The target is an ArsR family transcriptional regulator: MNKEDVSGLAGLFSGSIAKILDFLLIHKGFDYSKTEIAENSGVGYKTLFDNWDKLKRYGLVKETRTIGRATLYTINQNSPIVKALKKSQHEIMFYDAEIVAQEQVEKGIVLEIKREEVQV

The starting nanobody, numbered sequentially along its chain, is: QVQLQESGGGLVQAGGSLRLSCAASGSTFSYYYRGWYRQAPGKQRELLASIFSDGQTYYADSVKDRFTISRDNAKNTVYLQINSLKPEDTAVYYCNSIVYTSGGRYKPYWGQGTQVTVSS

In silico complex, binder last:
């Protein structure tokens, strides 16, 4: 498991809530069933279910509509907490992108010096 | 699984313009961050412009009046319009994309770069 594979809220804060929030924040403007949220967040449905009350407690999610038997939810964009989380997610992703860019610079410099011996 | 290909570089006279393209191939994932970077010989790679999945953009102060990032989601392509080019803009230009994957992970991808050379 490499550092460059994890960013956003889940990069700084371990745990399933960070993964769920990362998905919902990135896909603001769309709604999903709980099953879809769990699948796309990479958490088990039981894990999503166990954490759902916390997301509701802080007003982070809202119900949008019902299609058949499925209730759909989205991130609550009007919440000041959600707005702060989105800004934090952006800054973490931006910071991690800068780290990755710097690592590529270091690799590029080394490869440039040793080009005749190694394929990139 | 995602491959990025930059294009649109070349030799241009000072005062000219180029439009750089970065096409993503083999991808069914939505990107969550796309950035344009450049690196001149002997210098550190620098961030020029970025765009997030929600359309929010950022620019380095040094280029904000001359460079414009844009995207075409149907073609999975991000663009950098670079105007009023100067000899100091001579560099290899790289694109970066950060893709959200299942499990709450972000995976960065880099292109191989496209050379921009500005002659006086």
């Amino acid at each position: 498991m490499n550092k460059e594979d994890v960013s956003g809220l889940a990069g700084l804060f371990s745990g399933s809530i960070a993964k769920i929030l990362d998905f919902l924040l990135i896909h603001k403007g769309f709604d999903y069933s709980k099953t879809e949220i769990a699948e796309n967040s990479g958490v088990g449905y039981k894990t999503l279910f166990d954490n759902w009350d916390k997301l509701k407690r802080y007003g982070l999610v809202k119900e949008t509509r019902t299609i058949g038997r499925a209730t759909l939810y989205t991130i609550n964009q009007n919440s000041p907490i959600v707005k702060a989380l989105k800004k934090s997610q952006h800054e973490i992703m931006f910071y991690d992108a800068e780290i990755v860019a710097q690592e590529q610079v270091e690799k590029g410099i080394v490869l440039e010096i040793k080009r005749e011996e190694v394929q990139v | 699984q995602v491959q990025l290909q930059e294009s649109g570089g070349g030799l241009v006279q000072a005062g000219g313009s180029l439009r750089l393209s970065c096409a993503a191939s083999g991808s069914t994932f939505s990107y969550y961050y796309r950035g344009w970077y450049r690196q001149a010989p002997g210098k550190q790679r620098e961030l020029l412009a970025s765009i997030f999945s929600d359309g929010q953009t950022y620019y380095a102060d040094s280029v904000k009046d001359r460079f414009t990032i844009s995207r075409d989601n149907a073609k999975n392509t991000v663009y950098l319009q670079i105007n009023s080019l100067k000899p100091e803009d001579t560099a290899v230009y790289y694109c970066n994309s950060i893709v959200y994957t299942s499990g709450g992970r972000y995976k960065p991808y880099w292109g191989q770069g496209t050379q921009v050379t500005v002659s006086s």

All structures and binding outcomes here are computed predictions, not laboratory measurements.

## Round 1

Problem: Does Y33S + Y100L damage the binder's interface with the target?

Solution: Yes, predicted binding suffers. CDR1 and CDR3 each lose an aromatic ring, but neither version docks reliably, so contacts cannot explain the decline. The starting nanobody remains the working design.

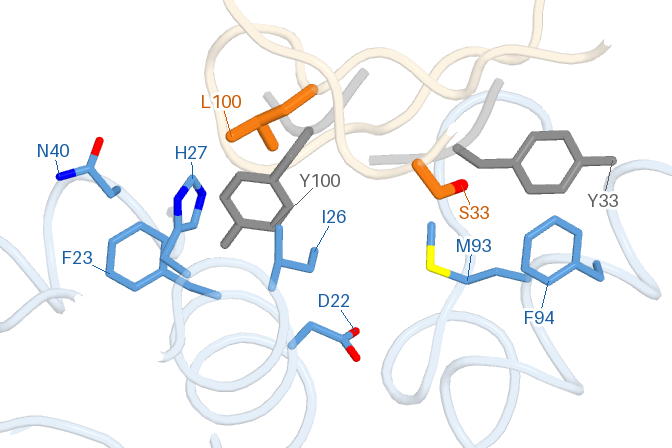
Y33S + Y100L near target F23, I26 and M93, with old side chains gray, new ones orange and target residues blue. Dashes in these pictures mark polar contacts in a single prediction; some don't hold up in repeat predictions, and the text doesn't count them.

## Round 2

Problem: A colleague expects F52S + D54Y to bind more poorly than the working design. Do you agree?

Solution: Yes, the prediction supports your colleague. CDR2 loses one ring and gains another in place of an acid, while the binder's placement stays uncertain.

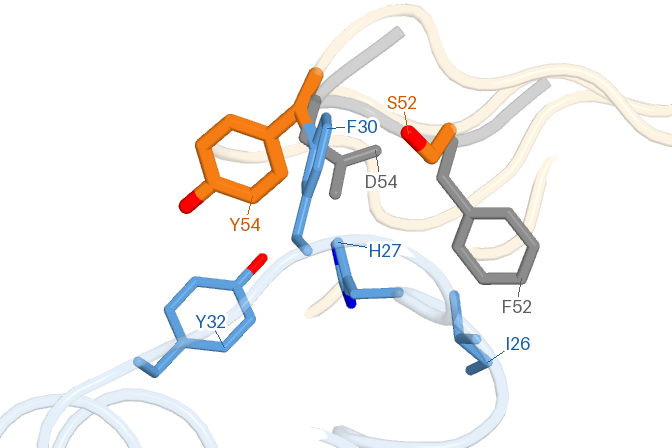
F52S + D54Y near target I26, H27 and F30, with the old binder overlaid on the new pose.

## Round 3

Problem: Evaluate Y33P + F52R: better binder, worse binder, or equivalent?

Solution: A worse binder, as modelled. Proline restricts the backbone and arginine adds charge, but without a dependable pose the cause is unclear.

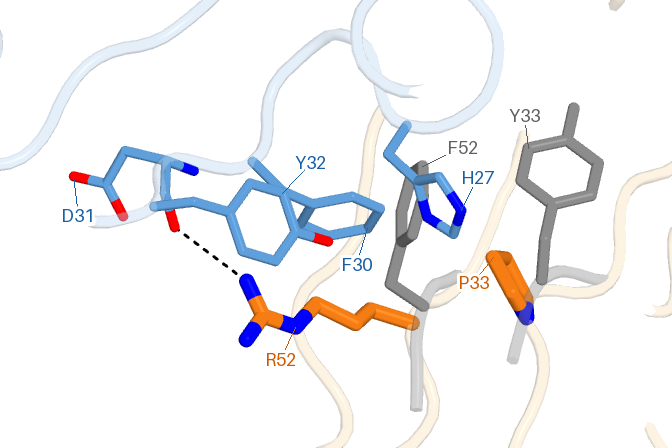
Y33P + F52R near target H27, F30 and D31, with the old binder overlaid on the new pose.

## Round 4

Problem: Is D54Q + Q56H an improvement or a regression?

Solution: A predicted regression. Both CDR2 positions stay polar and a negative charge disappears, with no trustworthy contacts to interpret.

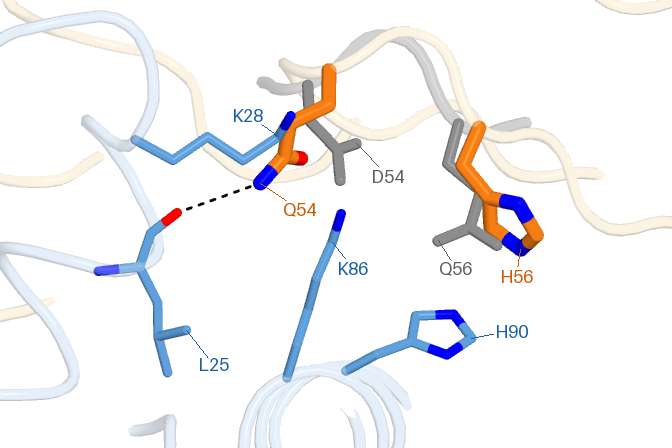
D54Q + Q56H near target K28, K86 and H90.

## Round 5

Problem: Does G103D + Y106N improve binding, or is it a liability?

Solution: It is a predicted liability. CDR3 gives up a flexible glycine and an aromatic ring, and either loss could matter.

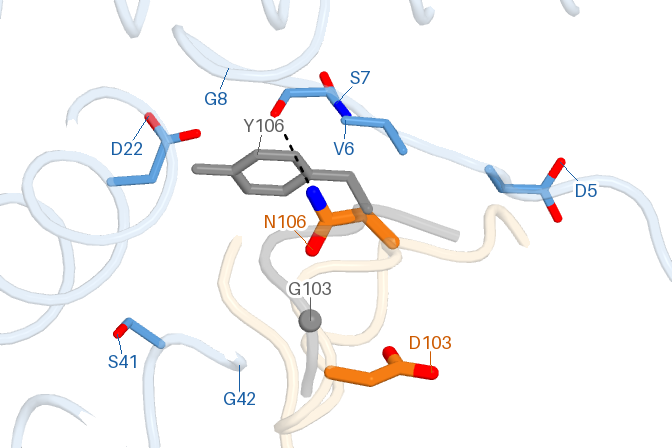
G103D + Y106N near target D5, S7 and D22.

## Round 6

Problem: Does Y58F + P108L harm the interface?

Solution: No, binding is expected to hold. Removing a CDR2 hydroxyl and a CDR3 proline leaves the docking unsettled, and neither change is kept.

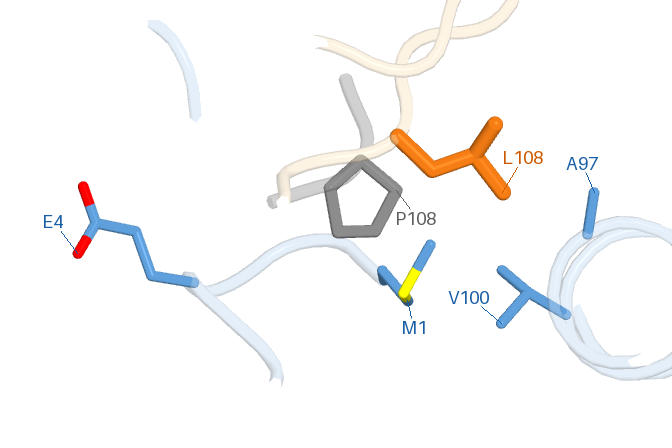
P108L near target M1, A97 and V100.

## Round 7

Problem: Is it true, as a colleague thinks, that D54T + Y100H weakens binding?

Solution: Yes, computed binding is poorer. CDR2 loses an acid and CDR3 gets a smaller ring, though their partners on the target are uncertain.

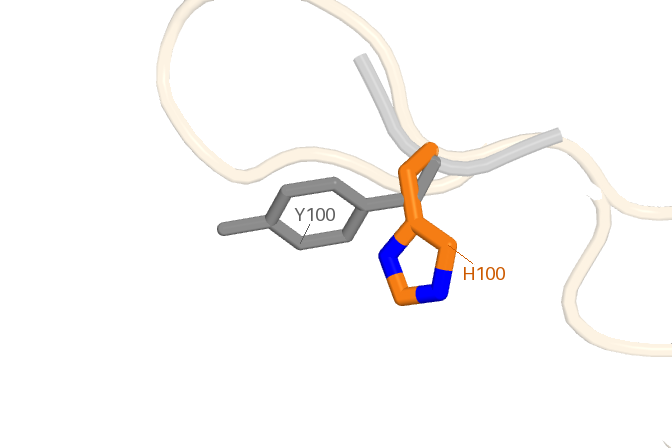
Y100H, with the old binder overlaid on the new pose and no target residue close enough to draw.

## Round 8

Problem: Does G104Y + R105E make a better, worse or equivalent binder?

Solution: A worse one, by prediction. Added bulk or reversed charge in CDR3 might be responsible, but no reliable geometry separates them.

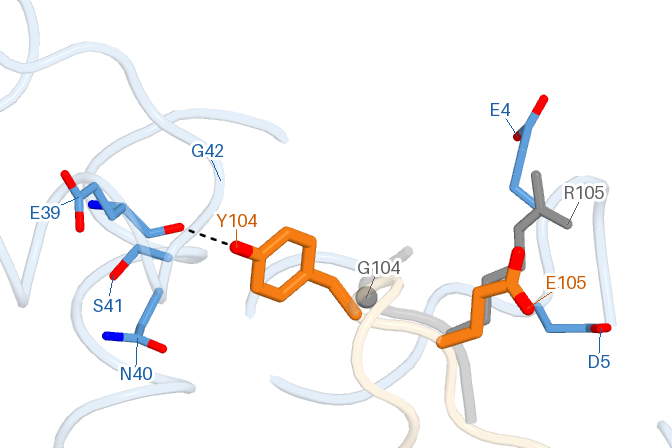
G104Y + R105E near target D5, E39 and N40, with the old binder overlaid on the new pose.

## Round 9

Problem: For binding, is Y33W + D54Q a step forward or back?

Solution: A predicted step back. The larger CDR1 ring and neutral CDR2 amide still yield no convincing pose.

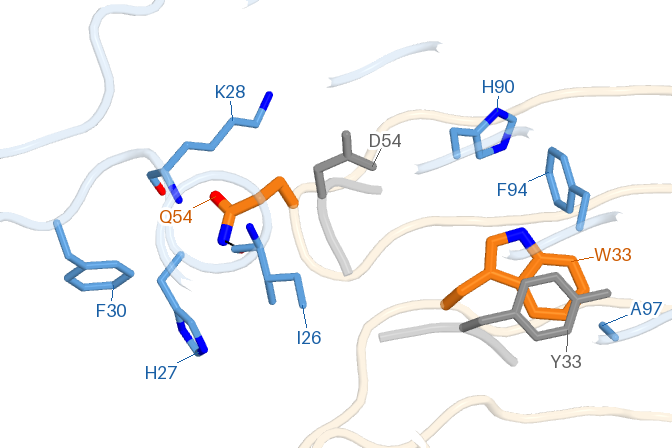
Y33W + D54Q near target I26, H90 and F94.

## Round 10

Problem: Does I98F + Y100W help binding or hinder it?

Solution: Neither; it is modelled as neutral. These larger CDR3 side chains seem tolerated together, but they do not settle the docking and are not adopted.

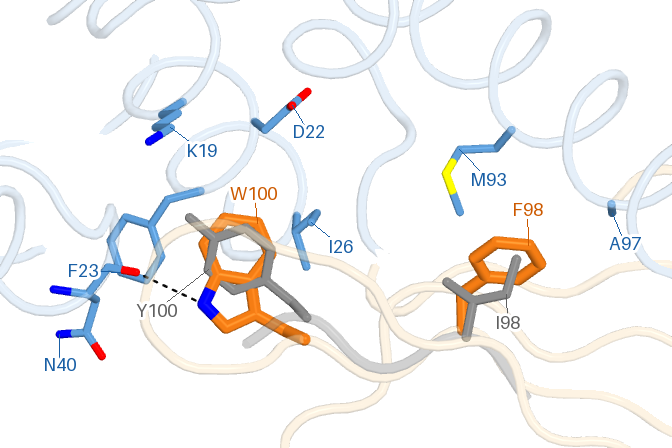
I98F + Y100W near target F23, I26 and M93.

## Round 11

Problem: Can you tell whether F52Y + Y106N damages the interface?

Solution: Yes, binding is predicted to suffer. Y106N now appears in two unfavorable pairs, which suggests, without proving, that this tyrosine is useful.

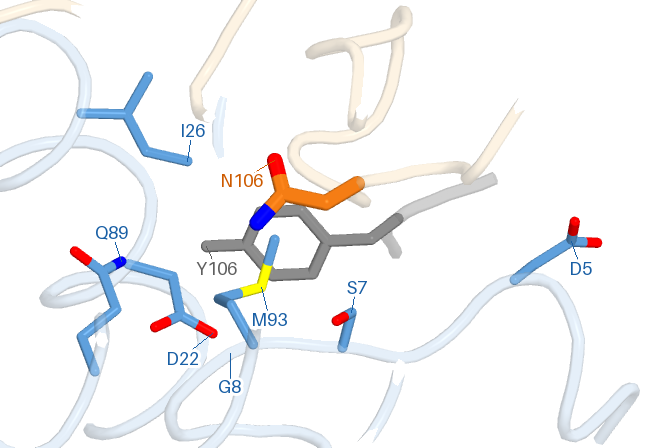
Y106N near target D22, I26 and M93.

## Round 12

Problem: A colleague suspects that Y100R + S102F binds less well. What is your opinion?

Solution: The prediction agrees. CDR3 gains a charge and carries a ring at a different position, but the pose is too uncertain to supply a reason.

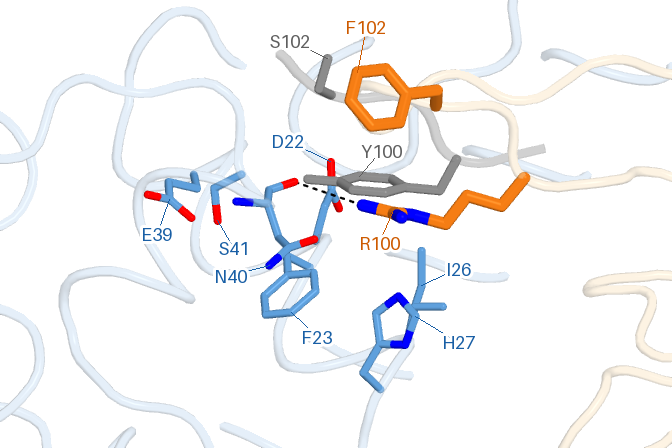
Y100R + S102F near target D22, F23 and N40.

## Round 13

Problem: Evaluate S53I + D54N: better, worse, or equivalent?

Solution: Worse in predicted binding. CDR2 becomes more hydrophobic and less acidic, with no credible contacts to explain the result. The working design is still the starting sequence.

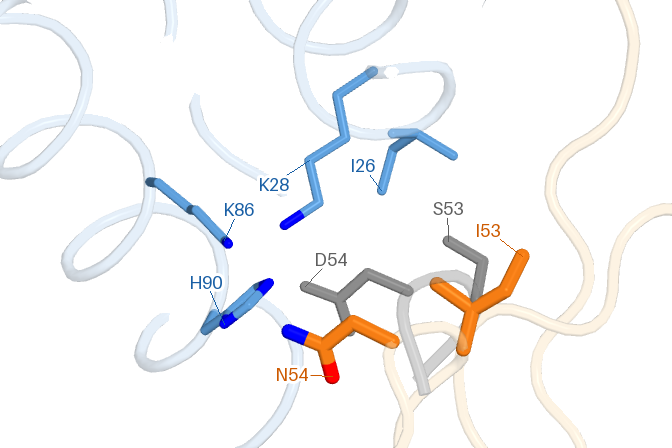
S53I + D54N near target I26, K86 and H90.

## Round 14

Problem: Is Y32F + S53Y an improvement or a regression over the working design?

Solution: A large predicted improvement, and both changes are kept. The previously uncertain binder now takes a defined position. Its F32, in CDR1, rests against target I26, Q89 and M93. Its Y53, in CDR2, lies against target L25, I26, Q89 and H90 and hydrogen-bonds to Q89.

The two rings plausibly cover a shared, partly hydrophobic patch, with tyrosine offering a reach that serine lacks. Because they arrive together, neither earns the credit alone.

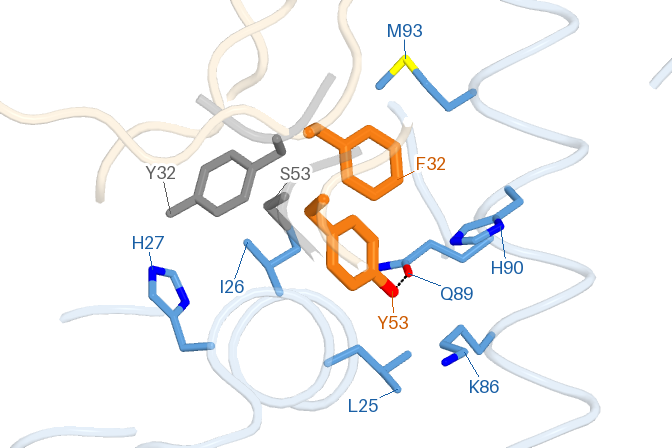
Y32F + S53Y near target L25, I26, Q89 and M93.

## Round 15

Problem: Does Y58K + Y106L improve binding, or is it a liability?

Solution: It is a severe predicted liability and is discarded. Binder Y106 contacts target M1, V6, S7, I26 and M93 and hydrogen-bonds to D22. Leucine retains only the S7 contact and an existing backbone hydrogen bond to target D5. Binder Y58 grazes target H90, whereas K58 leans on F94.

The pose also shifts. The binder gains contacts with target F94, E98 and V105, but its S30 loses a hydrogen bond to H27 and its F32 leaves I26 and Q89. Losing the broad Y106 ring is a plausible cause, although K58 may contribute.

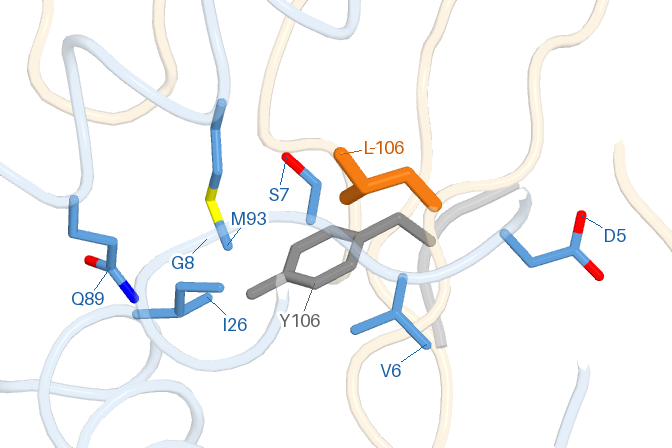
Y106L near target D5, S7, I26 and M93.

## Round 16

Problem: Does Q56V + P108A damage the interface?

Solution: No, predicted binding benefits, and both changes join the working design. Binder Q56 both touches and hydrogen-bonds to target H90. Valine keeps the packing, while binder D54 takes over the hydrogen bonding, a division of labor that may suit the histidine better.

In CDR3, A108 only brushes target V100, where proline packed more fully. That reduced contact does not itself explain the gain.

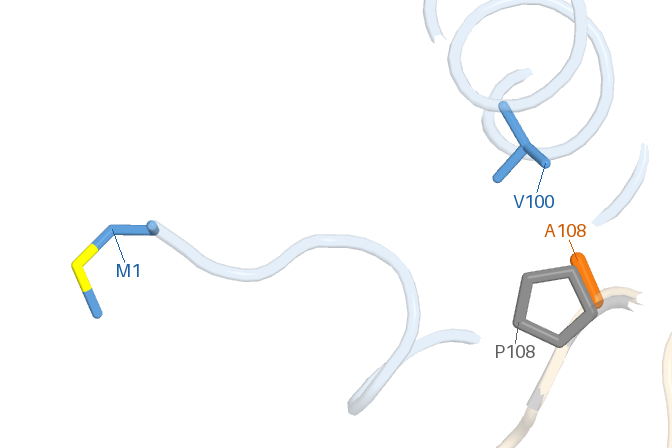
P108A near target M1 and V100.

## Round 17

Problem: A colleague thinks S30G + Y58K binds more poorly than the working design. Is that so?

Solution: Yes, modelled binding weakens, and the pair is dropped. Glycine lacks the hydroxyl of binder S30, and the hydrogen bond to target H27 disappears. Binder K58 preserves the contact with target F94 and adds a salt bridge to E91, while binder W110 loses target A101. The new charge pair apparently cannot offset the losses.

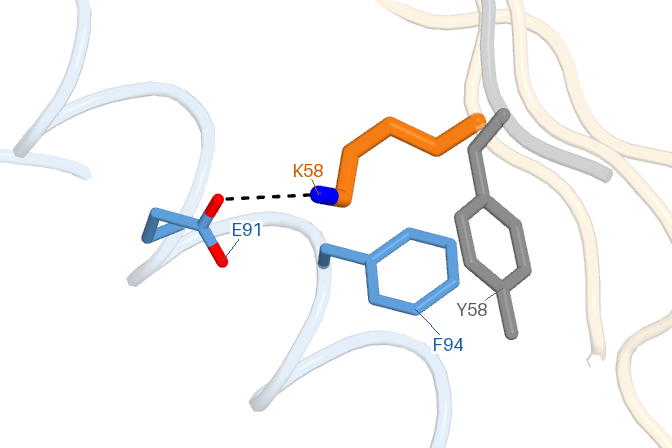
Y58K near target E91 and F94.

## Round 18

Problem: Evaluate F52L + I98V: better binder, worse binder, or equivalent?

Solution: A better binder by prediction, so both changes carry forward. Binder L52 meets the same target residues as phenylalanine: H90, M93 and F94. Binder I98 packs against target M93 and A97, whereas valine merely skims V6.

The binder repositions, and its F32 gains target V6, S7 and G8 while releasing Q89. Binder L47 loses target F94, and Y53 loses H90. Smaller side chains may allow a better overall fit, though their separate effects are unknown.

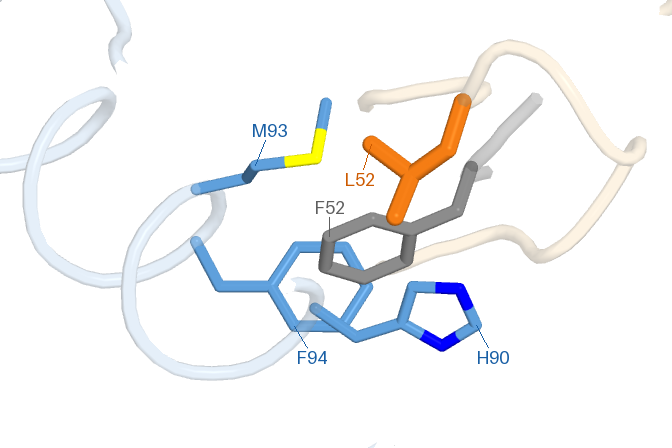
F52L near target H90, M93 and F94.

## Round 19

Problem: In terms of binding, is S30W + Y58F an improvement or a regression?

Solution: A large predicted regression, so neither change stays. Binder W30 forfeits serine's hydrogen bond to target H27 and makes only glancing contact with I26 and H27. Binder F58 still meets target F94, as V56 now does too.

Elsewhere, binder Y33 loses target V6, and framework residues Y37 and R45 lose their packing and hydrogen bond, respectively, with target V100. Tryptophan seems the likelier cause, since position 58 keeps its contact, but it is not tested alone.

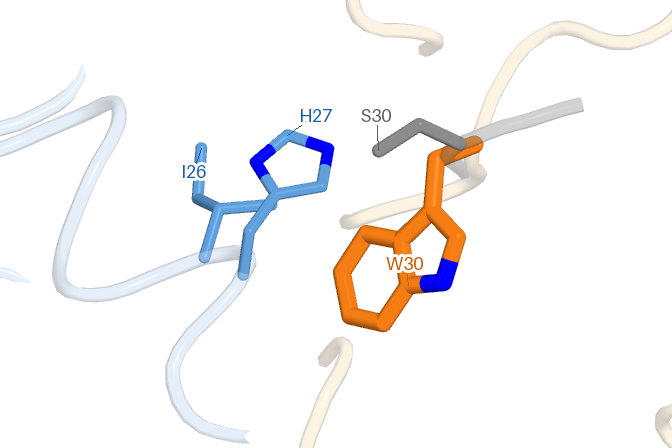
S30W near target I26 and H27.

## What the predictions favor

The best design, from round 18, carries Y32F + F52L + S53Y + Q56V + I98V + P108A and is predicted to bind far better than the start: QVQLQESGGGLVQAGGSLRLSCAASGSTFSYFYRGWYRQAPGKQRELLASILYDGVTYYADSVKDRFTISRDNAKNTVYLQINSLKPEDTAVYYCNSVVYTSGGRYKAYWGQGTQVTVSS

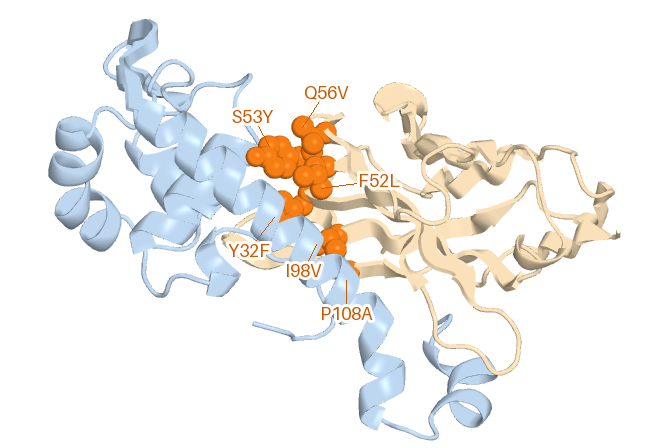
The final complex, with the target pale blue, the binder pale orange and side chains that differ from the start as orange spheres.

The predictions favor aromatic rings around target I26 and M93, supplied by binder F32, Y33, Y53, Y100 and Y106. Beside them, modest aliphatic side chains suit binder positions 52, 56, 98 and 108, while Y58 covers target F94. Polar groups complete the fit, with hydrogen bonds from binder S30 to target H27, Y53 to Q89 and D54 to H90, and from Y100 and the G104 backbone to the backbone of target N40. The binder's framework residues Y37, Q44, R45, L47 and W110 extend the interface along the target helix from A97 to V105.

The predictions disfavor replacing binder S30 with glycine or tryptophan, stripping the rings from 33, 100 or 106, and placing lysine at 58. Every pair that replaces D54 also fares worse. All these preferences come from paired changes, many before a reliable pose emerges, so each remains an inference.